Client: My target is a bacterial protein with a CheX-like chemotaxis phosphatase domain.

Its sequence: MLNMDVKEIFDTSFCEVTKKLVKLELKKVCDEEGKEEDKEKADLLSKGYREAIETHGCINSVVICQFSDELFRYIIDTMNNGVTPSEEEAPLFLNEYINIACGHAISRMNNLAGQSSRLSIPSFYQEGEPLEDKWIIHSGRWLSYRTEIGRLHIFIKYSFQSEQEEVG

My starting minibinder: SEDVSNADIVAVRRKAREWEAERPGGYLALSYEEWLELIRRVLAGEDFEAVMREFARKHRDDPKAVELAER

Predicted starting complex, target first:
């Protein structure tokens, strides 16, 4: 029974972790769900602060989070006990945020599959910094959220070990 | 009942990431609750490396994960 809803697991995991770590509710933005917005969504990945992480194992995935400036600053400050981290340390806090959220999702998927997956080291991209070519992926699923602080967009592309590029 | 702060989570996870970076196979995918359990034990004075090995071993009970970890 490997009928798991990967998008829903990521959605639930990001919502739970964001609420627990930074006391913030993610409110899903419903703009024709399932409709892959071509250039507008791809353009989002060139803006703001982005974090990219891979998973490998029974679930192979790429997860790219895009944070508005306000949300980025709120998350890193909140994780640093209300104090703005130095410019050198700021990426470390966002790295831990994505590690915890993705780890939570992958742990659930590992349990459902009865097999293991691991996480890569996250890659951090600041405002104005282009993504590396390996993160430029033409198809995937999007989760978009509003919060009282700012916006979060999550791009997800995944496949199961035996089902290459099933969902894009 | 709040027994783990964000600062504690970040500090212990940084140590965990350094420990994991010395090992093949990438980073462990623990749930939020599993990380809290691990962190609580470390803060209570258990040996960090011993706790990390215990959690890593639990993930190695998966037959495929065990095979990869043994390399």
């Amino acid at each position: 029974m490997l009928n798991m809803d990967v998008k829903e697991i990521f959605d639930t995991s990001f919502c739970e972790v964001t609420k627990k770590l930074v006391k913030l509710e993610l409110k899903k933005v419903c703009d024709e769900e399932g409709k892959e917005e071509d250039k507008e969504k791809a353009d989002l990945l060139s803006k703001g602060y982005r974090e990219a992480i891979e998973t490998h194992g029974c679930i192979n995935s790429v997860v790219i989070c895009q944070f508005s400036d306000e949300l980025f600053r709120y998350i890193i400050d909140t994780m640093n006990n209300g104090v703005t981290p130095s410019e050198e340390e700021a990426p470390l806090f966002l790295n831990e945020y994505i590690n915890i959220a993705c780890g939570h999702a992958i742990s659930r998927m590992n349990n459902l599959a009865g097999q293991s997956s691991r996480l890569s080291i996250p890659s951090f991209y600041q405002e104005g910094e282009p993504l590396e070519d390996k993160w430029i992926i033409h198809s995937g699923r999007w989760l978009s959220y509003r919060t009282e602080i700012g916006r979060l967009h999550i791009f997800i592309k995944y496949s199961f070990q035996s089902e290459q590029e099933e969902v894009g | 009942s709040e027994d783990v702060s964000n600062a504690d989570i970040v500090a212990v996870r940084r140590k965990a990431r350094e420990w994991e970076a010395e090992r093949p196979g990438g980073y462990l995918a623990l749930s939020y609750e599993e990380w809290l359990e691990l962190i609580r034990r470390v803060l209570a004075g258990e040996d960090f490396e011993a706790v990390m090995r215990e959690f890593a071993r639990k993930h190695r009970d998966d037959p495929k994960a065990v095979e990869l970890a043994e390399r």

Where does it sit?

Consultant: On a helical face that includes the target's Leu21, Phe93, Glu96, Ile100 and His104, and along a strand carrying Arg118 and Leu119. The binder covers this site with its first two helices and the loop between them. Every structure and outcome here is computed, not measured.

Client: Take K64E, in the binder's fourth helix, where Lys64 only grazes the target's Gln115. Assuming this variant were built, would it beat the starting design in predicted binding?

Consultant: Most likely, yes, and it becomes the working design. Glu64 makes no lasting contact with the target, so the contacts leave the gain unexplained.

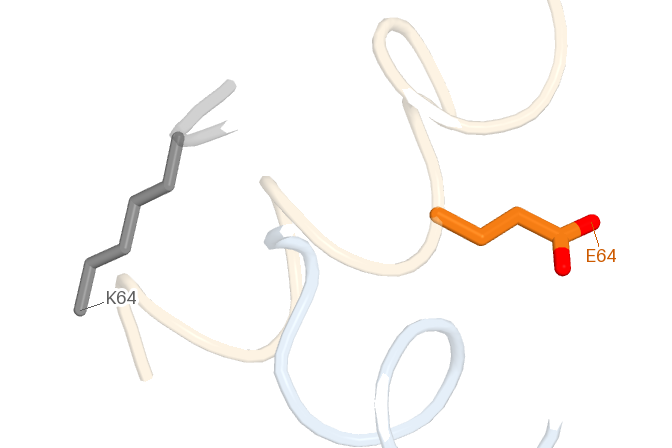
K64E, with the old binder overlaid on the new pose and no target residue close enough to draw; close-ups show old side chains gray, new ones orange and target residues blue. Each close-up shows one of several predicted models, with close polar atoms joined by dashes; only those that persist from model to model count as bonds in the text.

Client: Now R13S with D61N. First-helix Arg13 forms a salt bridge with the target's Glu96 and leans on Ile100, while loop residue Asp61 has no steady partner. How does this stack up against the working design?

Consultant: Ahead, by prediction, so both changes carry forward. Ser13 hydrogen-bonds to Glu96, and Asn61 stays unengaged. The binder's Arg17 gains contact with the target's Asn99. A smaller residue 13 may let its neighbors settle closer, but neither change is isolated.

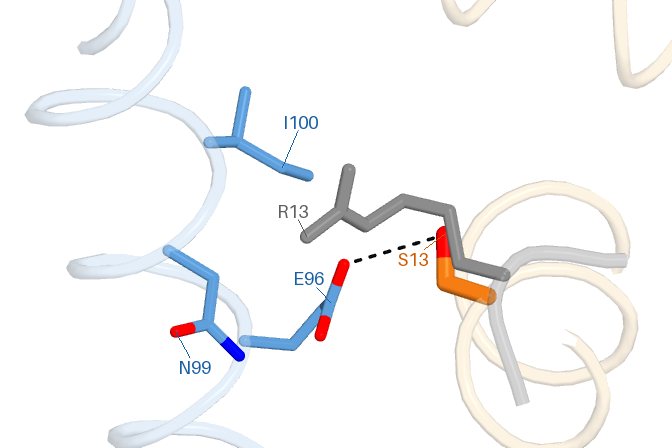
R13S beside the target's Glu96, Asn99 and Ile100.

Client: Any binding benefit from L30F with Y32F? Loop residue Leu30 pairs backbones with the target's His104. Second-helix Tyr32 hydrogen-bonds to His104 through its backbone and rests against it, Val17, Lys20, Leu21 and Ile100.

Consultant: None; the pair is a predicted liability. Both backbone bonds survive, but Phe32 loses the target's Leu21. The missing hydroxyl may matter, though Phe30 could share the blame.

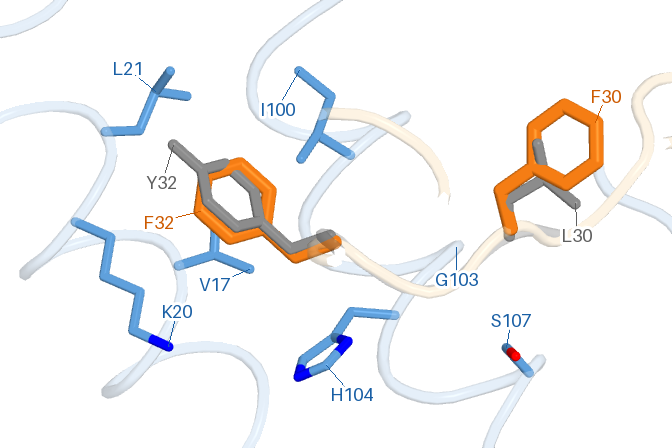
Y32F and L30F with target residues including Leu21, Ile100 and His104.

Client: Consider N6F, R17H, G25Y and L28I. In the first helix, Asn6 hydrogen-bonds to the backbone of the target's Leu21 and Thr78, and Arg17 pairs with Glu96. In the loop, Gly25 skims the target's Arg118 and Leu28 lies against it. Would this beat the working design?

Consultant: Probably not; it is predicted to fall far short. Phe6 touches the target's Leu21, Met79 and Phe93, but its ring cannot make those hydrogen bonds. His17 and Ile28 lose their partners, and Tyr25 adds little. The lost polar contacts are a plausible cause.

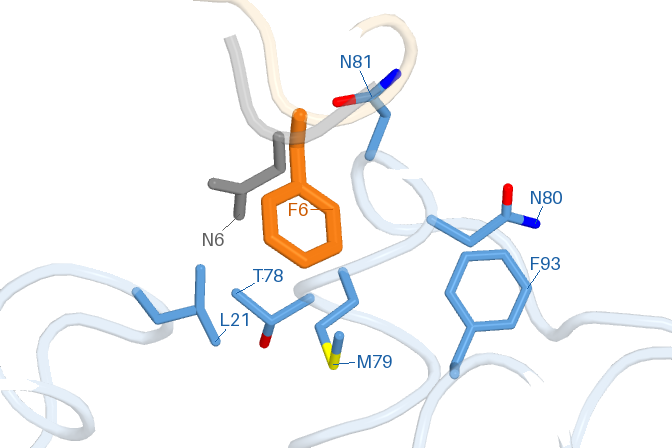
N6F near the target's Leu21, Thr78, Met79 and Phe93.

Client: How do A7V, S13P, G26N and R60K compare? Ala7 brushes the target's Met79 and Asn81, Ser13 bonds to Glu96, Gly26's backbone bonds to Arg118, and Arg60 has no regular contact.

Consultant: Far behind in the predictions, with no reliable binding arrangement. Proline is a suspect, since it removes the serine hydroxyl and tends to disrupt helices, but any of these changes could contribute.

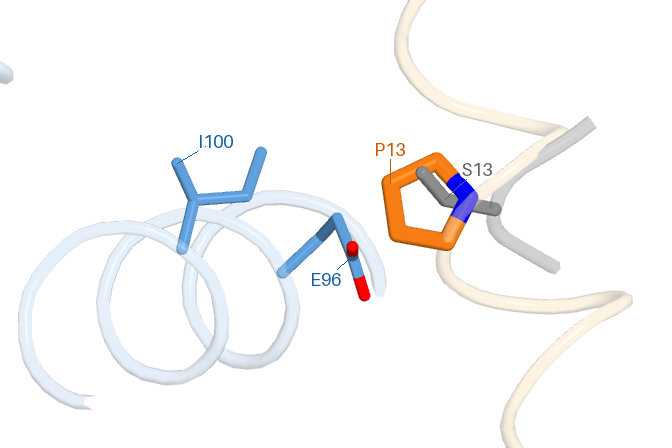
S13P overlaid on the earlier pose, beside the target's Glu96 and Ile100.

Client: Any benefit from H59R alone? His59, in a later loop, just reaches the target's Ser116.

Consultant: None; the predicted loss is large. Arg59 is equally marginal, while the binder's Arg17 loses the target's Asn99 and Tyr27 loses Ile121. The effect seems indirect, and the local contacts don't explain it.

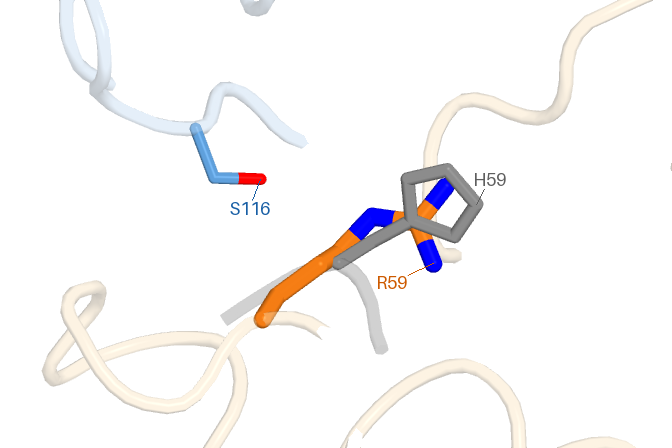
H59R near the target's Ser116.

Client: Suppose we make R14K, Y27W, Y32S and E34D. Arg14 grazes the target's Leu92 and Phe93, and Glu34 grazes Ser107. Tyr27 touches the target's Asn99, Leu119 and Ile121, pairing backbones with Leu119; Tyr32 fills the patch around Ile100. Is that variant predicted to bind better?

Consultant: No; it is expected to fall well short, with no dependable pose. Serine cannot cover the surface a tyrosine ring does, though the other changes cloud that explanation.

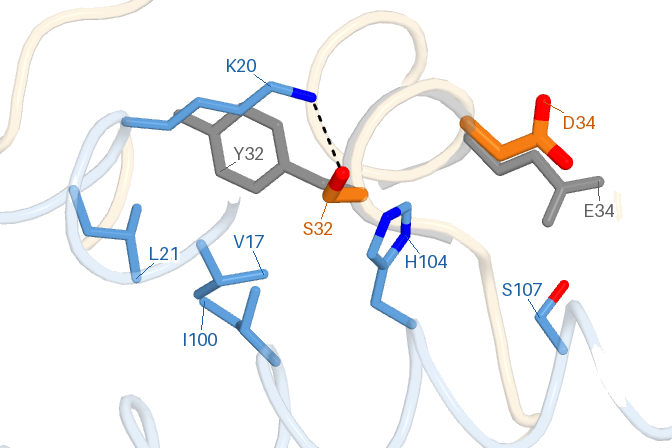
Y32S and E34D with target residues including Leu21, Ile100, His104 and Ser107.

Client: Back at His59, with its faint contact to the target's Ser116, how does H59F stack up?

Consultant: Roughly level in predicted binding, so histidine stays. Phe59 only skims the target's Asn110, Ser116 and Ser117, probably burying too little surface to help.

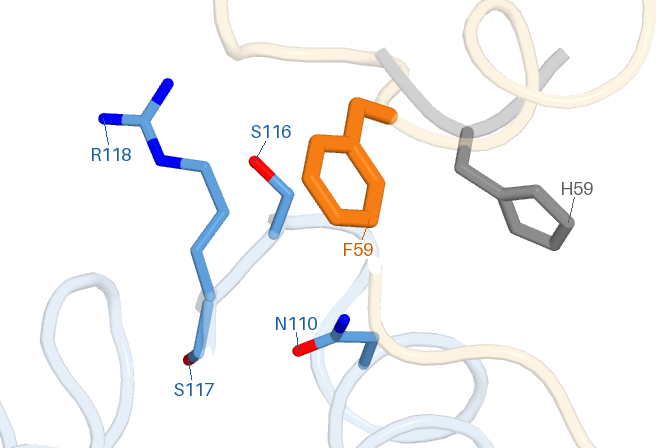
H59F near the target's Asn110, Ser116, Ser117 and Arg118.

Client: Any benefit from G26D with L30F? Both are loop positions using their backbones, Gly26 to bond with the target's Arg118 and Leu30 with His104.

Consultant: None; together they are a large predicted liability. Asp26 keeps its backbone bond and adds a hydrogen bond to the target's His56, but Phe30 loses its hold on His104. The binder's Arg17 also loses its salt bridge to Glu96, and Ser31 its bond to Ser107. Those losses may outweigh the additions.

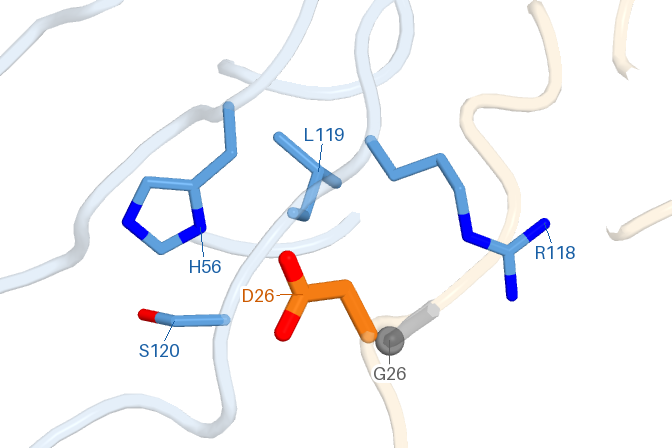
G26D among the target's His56, Arg118, Leu119 and Ser120.

Client: Take N6V, A7V, Y27H and Y32K. Asn6 bonds to the target's backbone, Ala7 brushes Met79, Tyr27 lies along Leu119, and Tyr32 covers the Ile100 patch. Would this variant outdo the working design?

Consultant: Probably not; it is expected to fall far short, and no convincing complex emerges. Losing Asn6's amide and both tyrosine rings probably weakens several footholds at once.

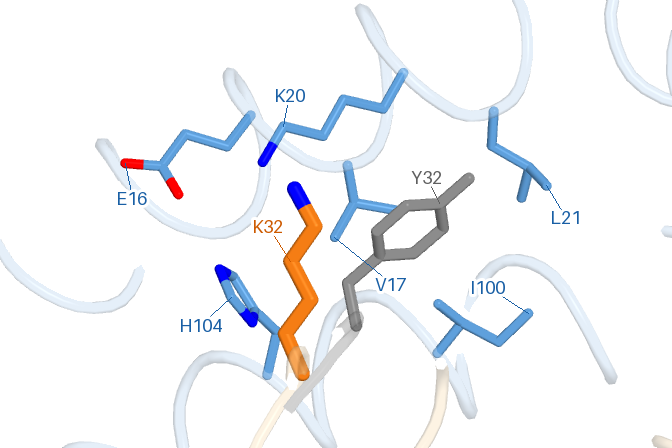
Y32K overlaid on the earlier pose, near the target's Lys20, Leu21, Ile100 and His104.

Client: How about P24L, G26D, L30F and H59R? Pro24, ending the first helix, grazes the target's Arg118. Gly26 and Leu30 make their backbone bonds to Arg118 and His104, and His59 skims Ser116.

Consultant: Ahead in predicted binding, so all four enter the working design. Asp26 forms a salt bridge with the target's Arg118, Phe30 keeps the backbone bond, Leu24 stays marginal and Arg59 has no steady partner. The binder's Ser5, Asn6 and Ala7 gain hydrogen bonds around the target's Met79 and Asn81.

Three of these changes fare badly in earlier variants, so context matters. Replacing the rigid proline might let the loop seat differently, but P24L is never tried alone.

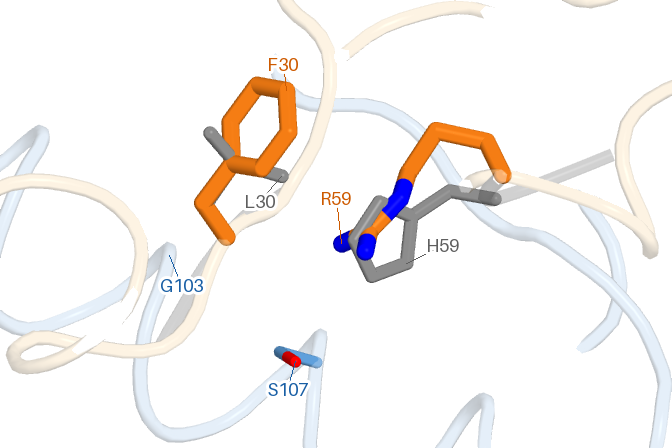
L30F and H59R, shown with the target's Gly103 and Ser107.

Client: Any benefit from Y32K by itself? Tyr32 still rests on the target's Val17, Lys20, Leu21, Ile100 and His104.

Consultant: None; predicted binding drops sharply, leaving no trustworthy pose. This isolates position 32. Lysine probably fails because it replaces a broad ring with a flexible, charged chain on a largely hydrophobic patch, next to the target's own Lys20.

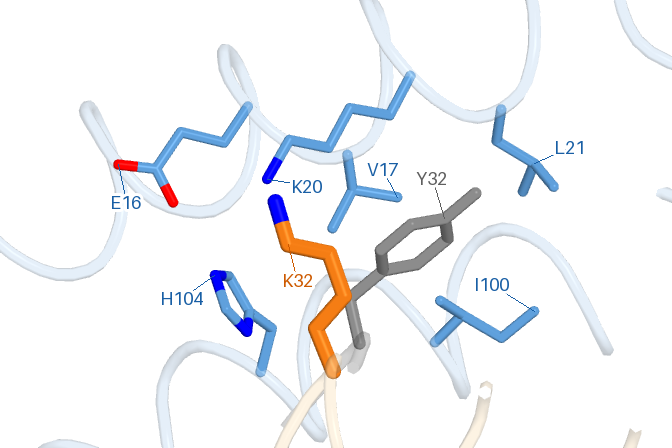
Y32K overlaid on the earlier pose, beside the target's Val17, Lys20, Leu21, Ile100 and His104.

Client: Loop residue Leu28 now only brushes the target's Arg118 and Leu119. Would an L28A variant beat the working design?

Consultant: Probably not; it is predicted to fall short. Ala28 brushes the same residues, while the binder's Ser5 loses its bond to the target's Asn81. Leucine may help shape the loop, but its direct contacts don't account for the loss.

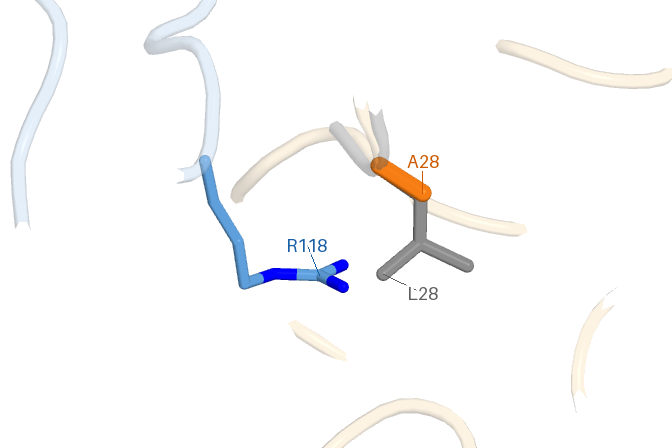
L28A beside the target's Arg118.

Client: How does Y27W alone stack up? Tyr27 lies against the target's Asn99 and Ile121 and pairs backbones with Leu119.

Consultant: Far behind, by prediction. Trp27 keeps those contacts and adds packing against Leu119 and Pro122. However, the binder's Arg17 loses its Glu96 salt bridge, Tyr32 loses Leu21 and Ser5 loses Asn81. The larger ring may nudge the rest of the binder out of place.

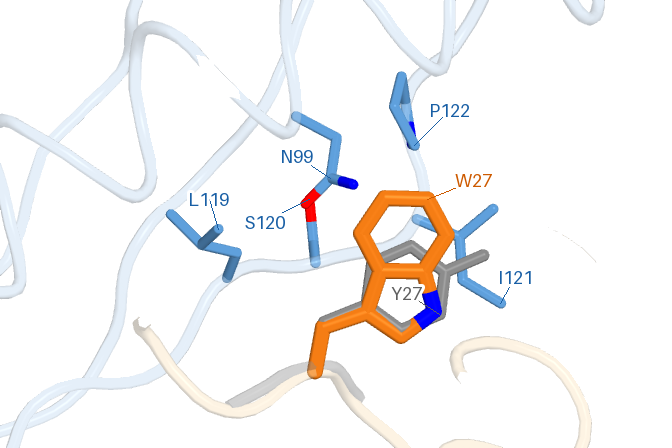
Y27W among the target's Asn99, Leu119, Ile121 and Pro122.

Client: Any benefit from A29L with Y32A? Loop residue Ala29 sits against the target's Ile106, and Tyr32 spans the patch from Val17 to His104.

Consultant: None; the predicted penalty is large, and the binder shifts. Leu29 meets the target's Gly103 and His104 instead, Ala32 retains only Leu21, and bonds to Met79 and Asn81 disappear. Crowding at 29 and a gap at 32 could both contribute.

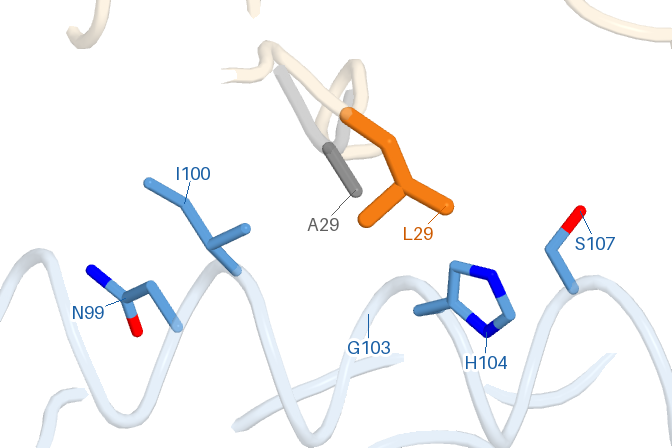
A29L with the old binder overlaid on the new pose, near the target's Gly103, His104 and Ser107.

Client: If A29K alone replaced that alanine against the target's Ile106, would predicted binding improve?

Consultant: No; it would fall far short, with no credible pose predicted. The space beside Ile106 seems too tight and nonpolar for a long, charged side chain.

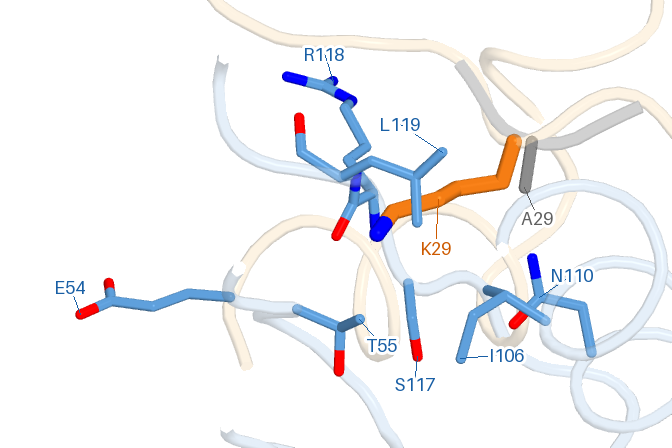
A29K overlaid on the earlier pose, near the target's Ile106, Asn110 and Leu119.

Client: How do A7Y, R17Y, L24F and A29V compare? Ala7 now bonds through its backbone to the target's Met79 and Asn81. Arg17 pairs with Glu96, Leu24 grazes Arg118, and Ala29 touches Ile106.

Consultant: Far behind in the predictions, without a well-defined complex. Tyrosine cannot replace Arg17's charge, and extra bulk at 7 and 29 may obstruct close approach. The effects cannot be separated.

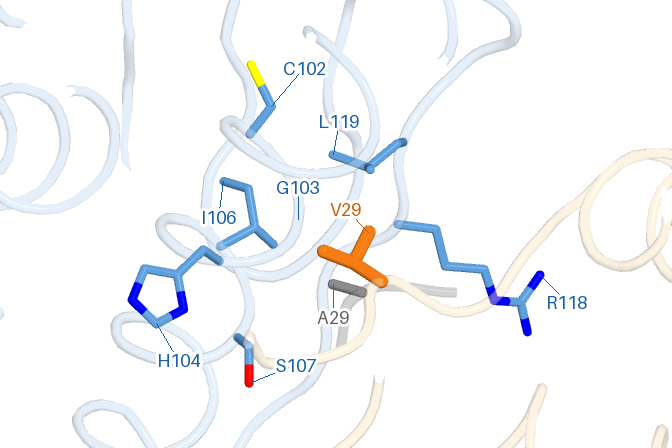
A29V overlaid on the earlier pose, near the target's Gly103, Ile106 and Leu119.

Client: Any benefit from V10I, D26G, A29G and F30L? First-helix Val10 rests on the target's Met79 and Phe93. Asp26 pairs with Arg118, Ala29 touches Ile106, and Phe30's backbone bonds to His104.

Consultant: None; the set is a predicted liability. Ile10 trades Met79 for Glu96, Gly26 gives up the salt bridge, and Gly29 only skims Ile106. Leu30 keeps the backbone bond. Losing the charge pair and alanine's methyl group may both cost something.

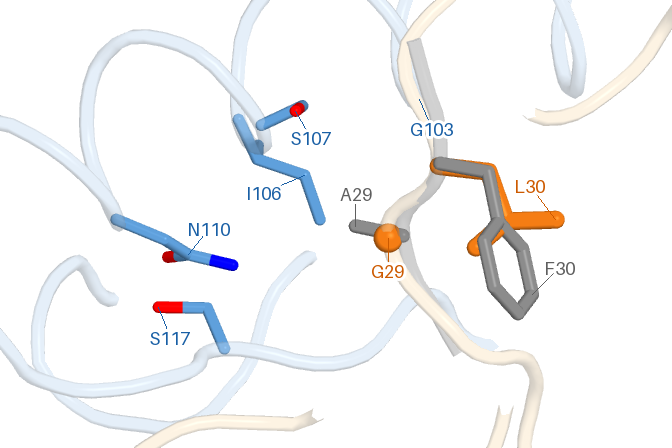
A29G and F30L near the target's Gly103, Ile106 and Ser107.

Client: Which design comes out best overall?

Consultant: The one carrying R13S, P24L, G26D, L30F, H59R, D61N and K64E. It is predicted to bind far better than the start, with a confidently modelled interface.

Its sequence: SEDVSNADIVAVSRKAREWEAERLGDYLAFSYEEWLELIRRVLAGEDFEAVMREFARKRRNDPEAVELAER

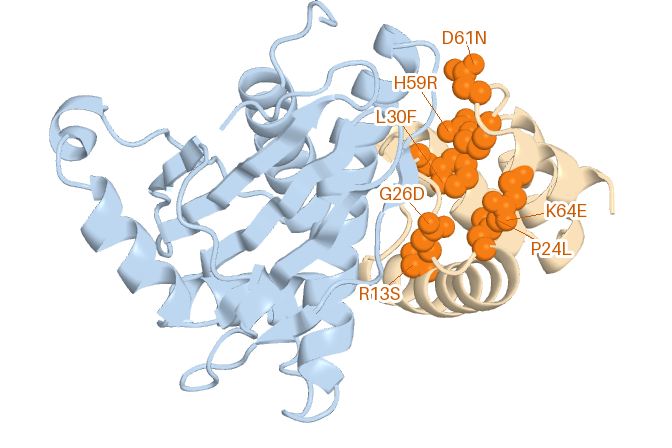
The final complex, with the target pale blue, the binder pale orange and side chains that differ from the start as orange spheres.

Client: So what does this target want from a binder?

Consultant: The predictions favor tyrosine at binder position 32, covering the target's Leu21, Ile100 and His104, and at 27, beside Asn99 and Ile121. They favor a small alanine at 29 against Ile106, and loop backbone bonds to Leu119, His104 and Ser107.

Along the binder's first helix, the favored design has Asn6 and Ala7 bonding around the target's Met79, Val10 on Phe93, and Ser13 and Arg17 engaging Glu96. Acidic side chains complement the target's positive charges: Glu33 meets Lys20, while Asp26, Asp62 and Glu64 meet Arg118.

The predictions argue against lysine at 29 or 32, tryptophan at 27 and trimming Leu28. Asp26, Phe30 and Arg59 are favored only as a group with Leu24, so avoid assuming that they help separately.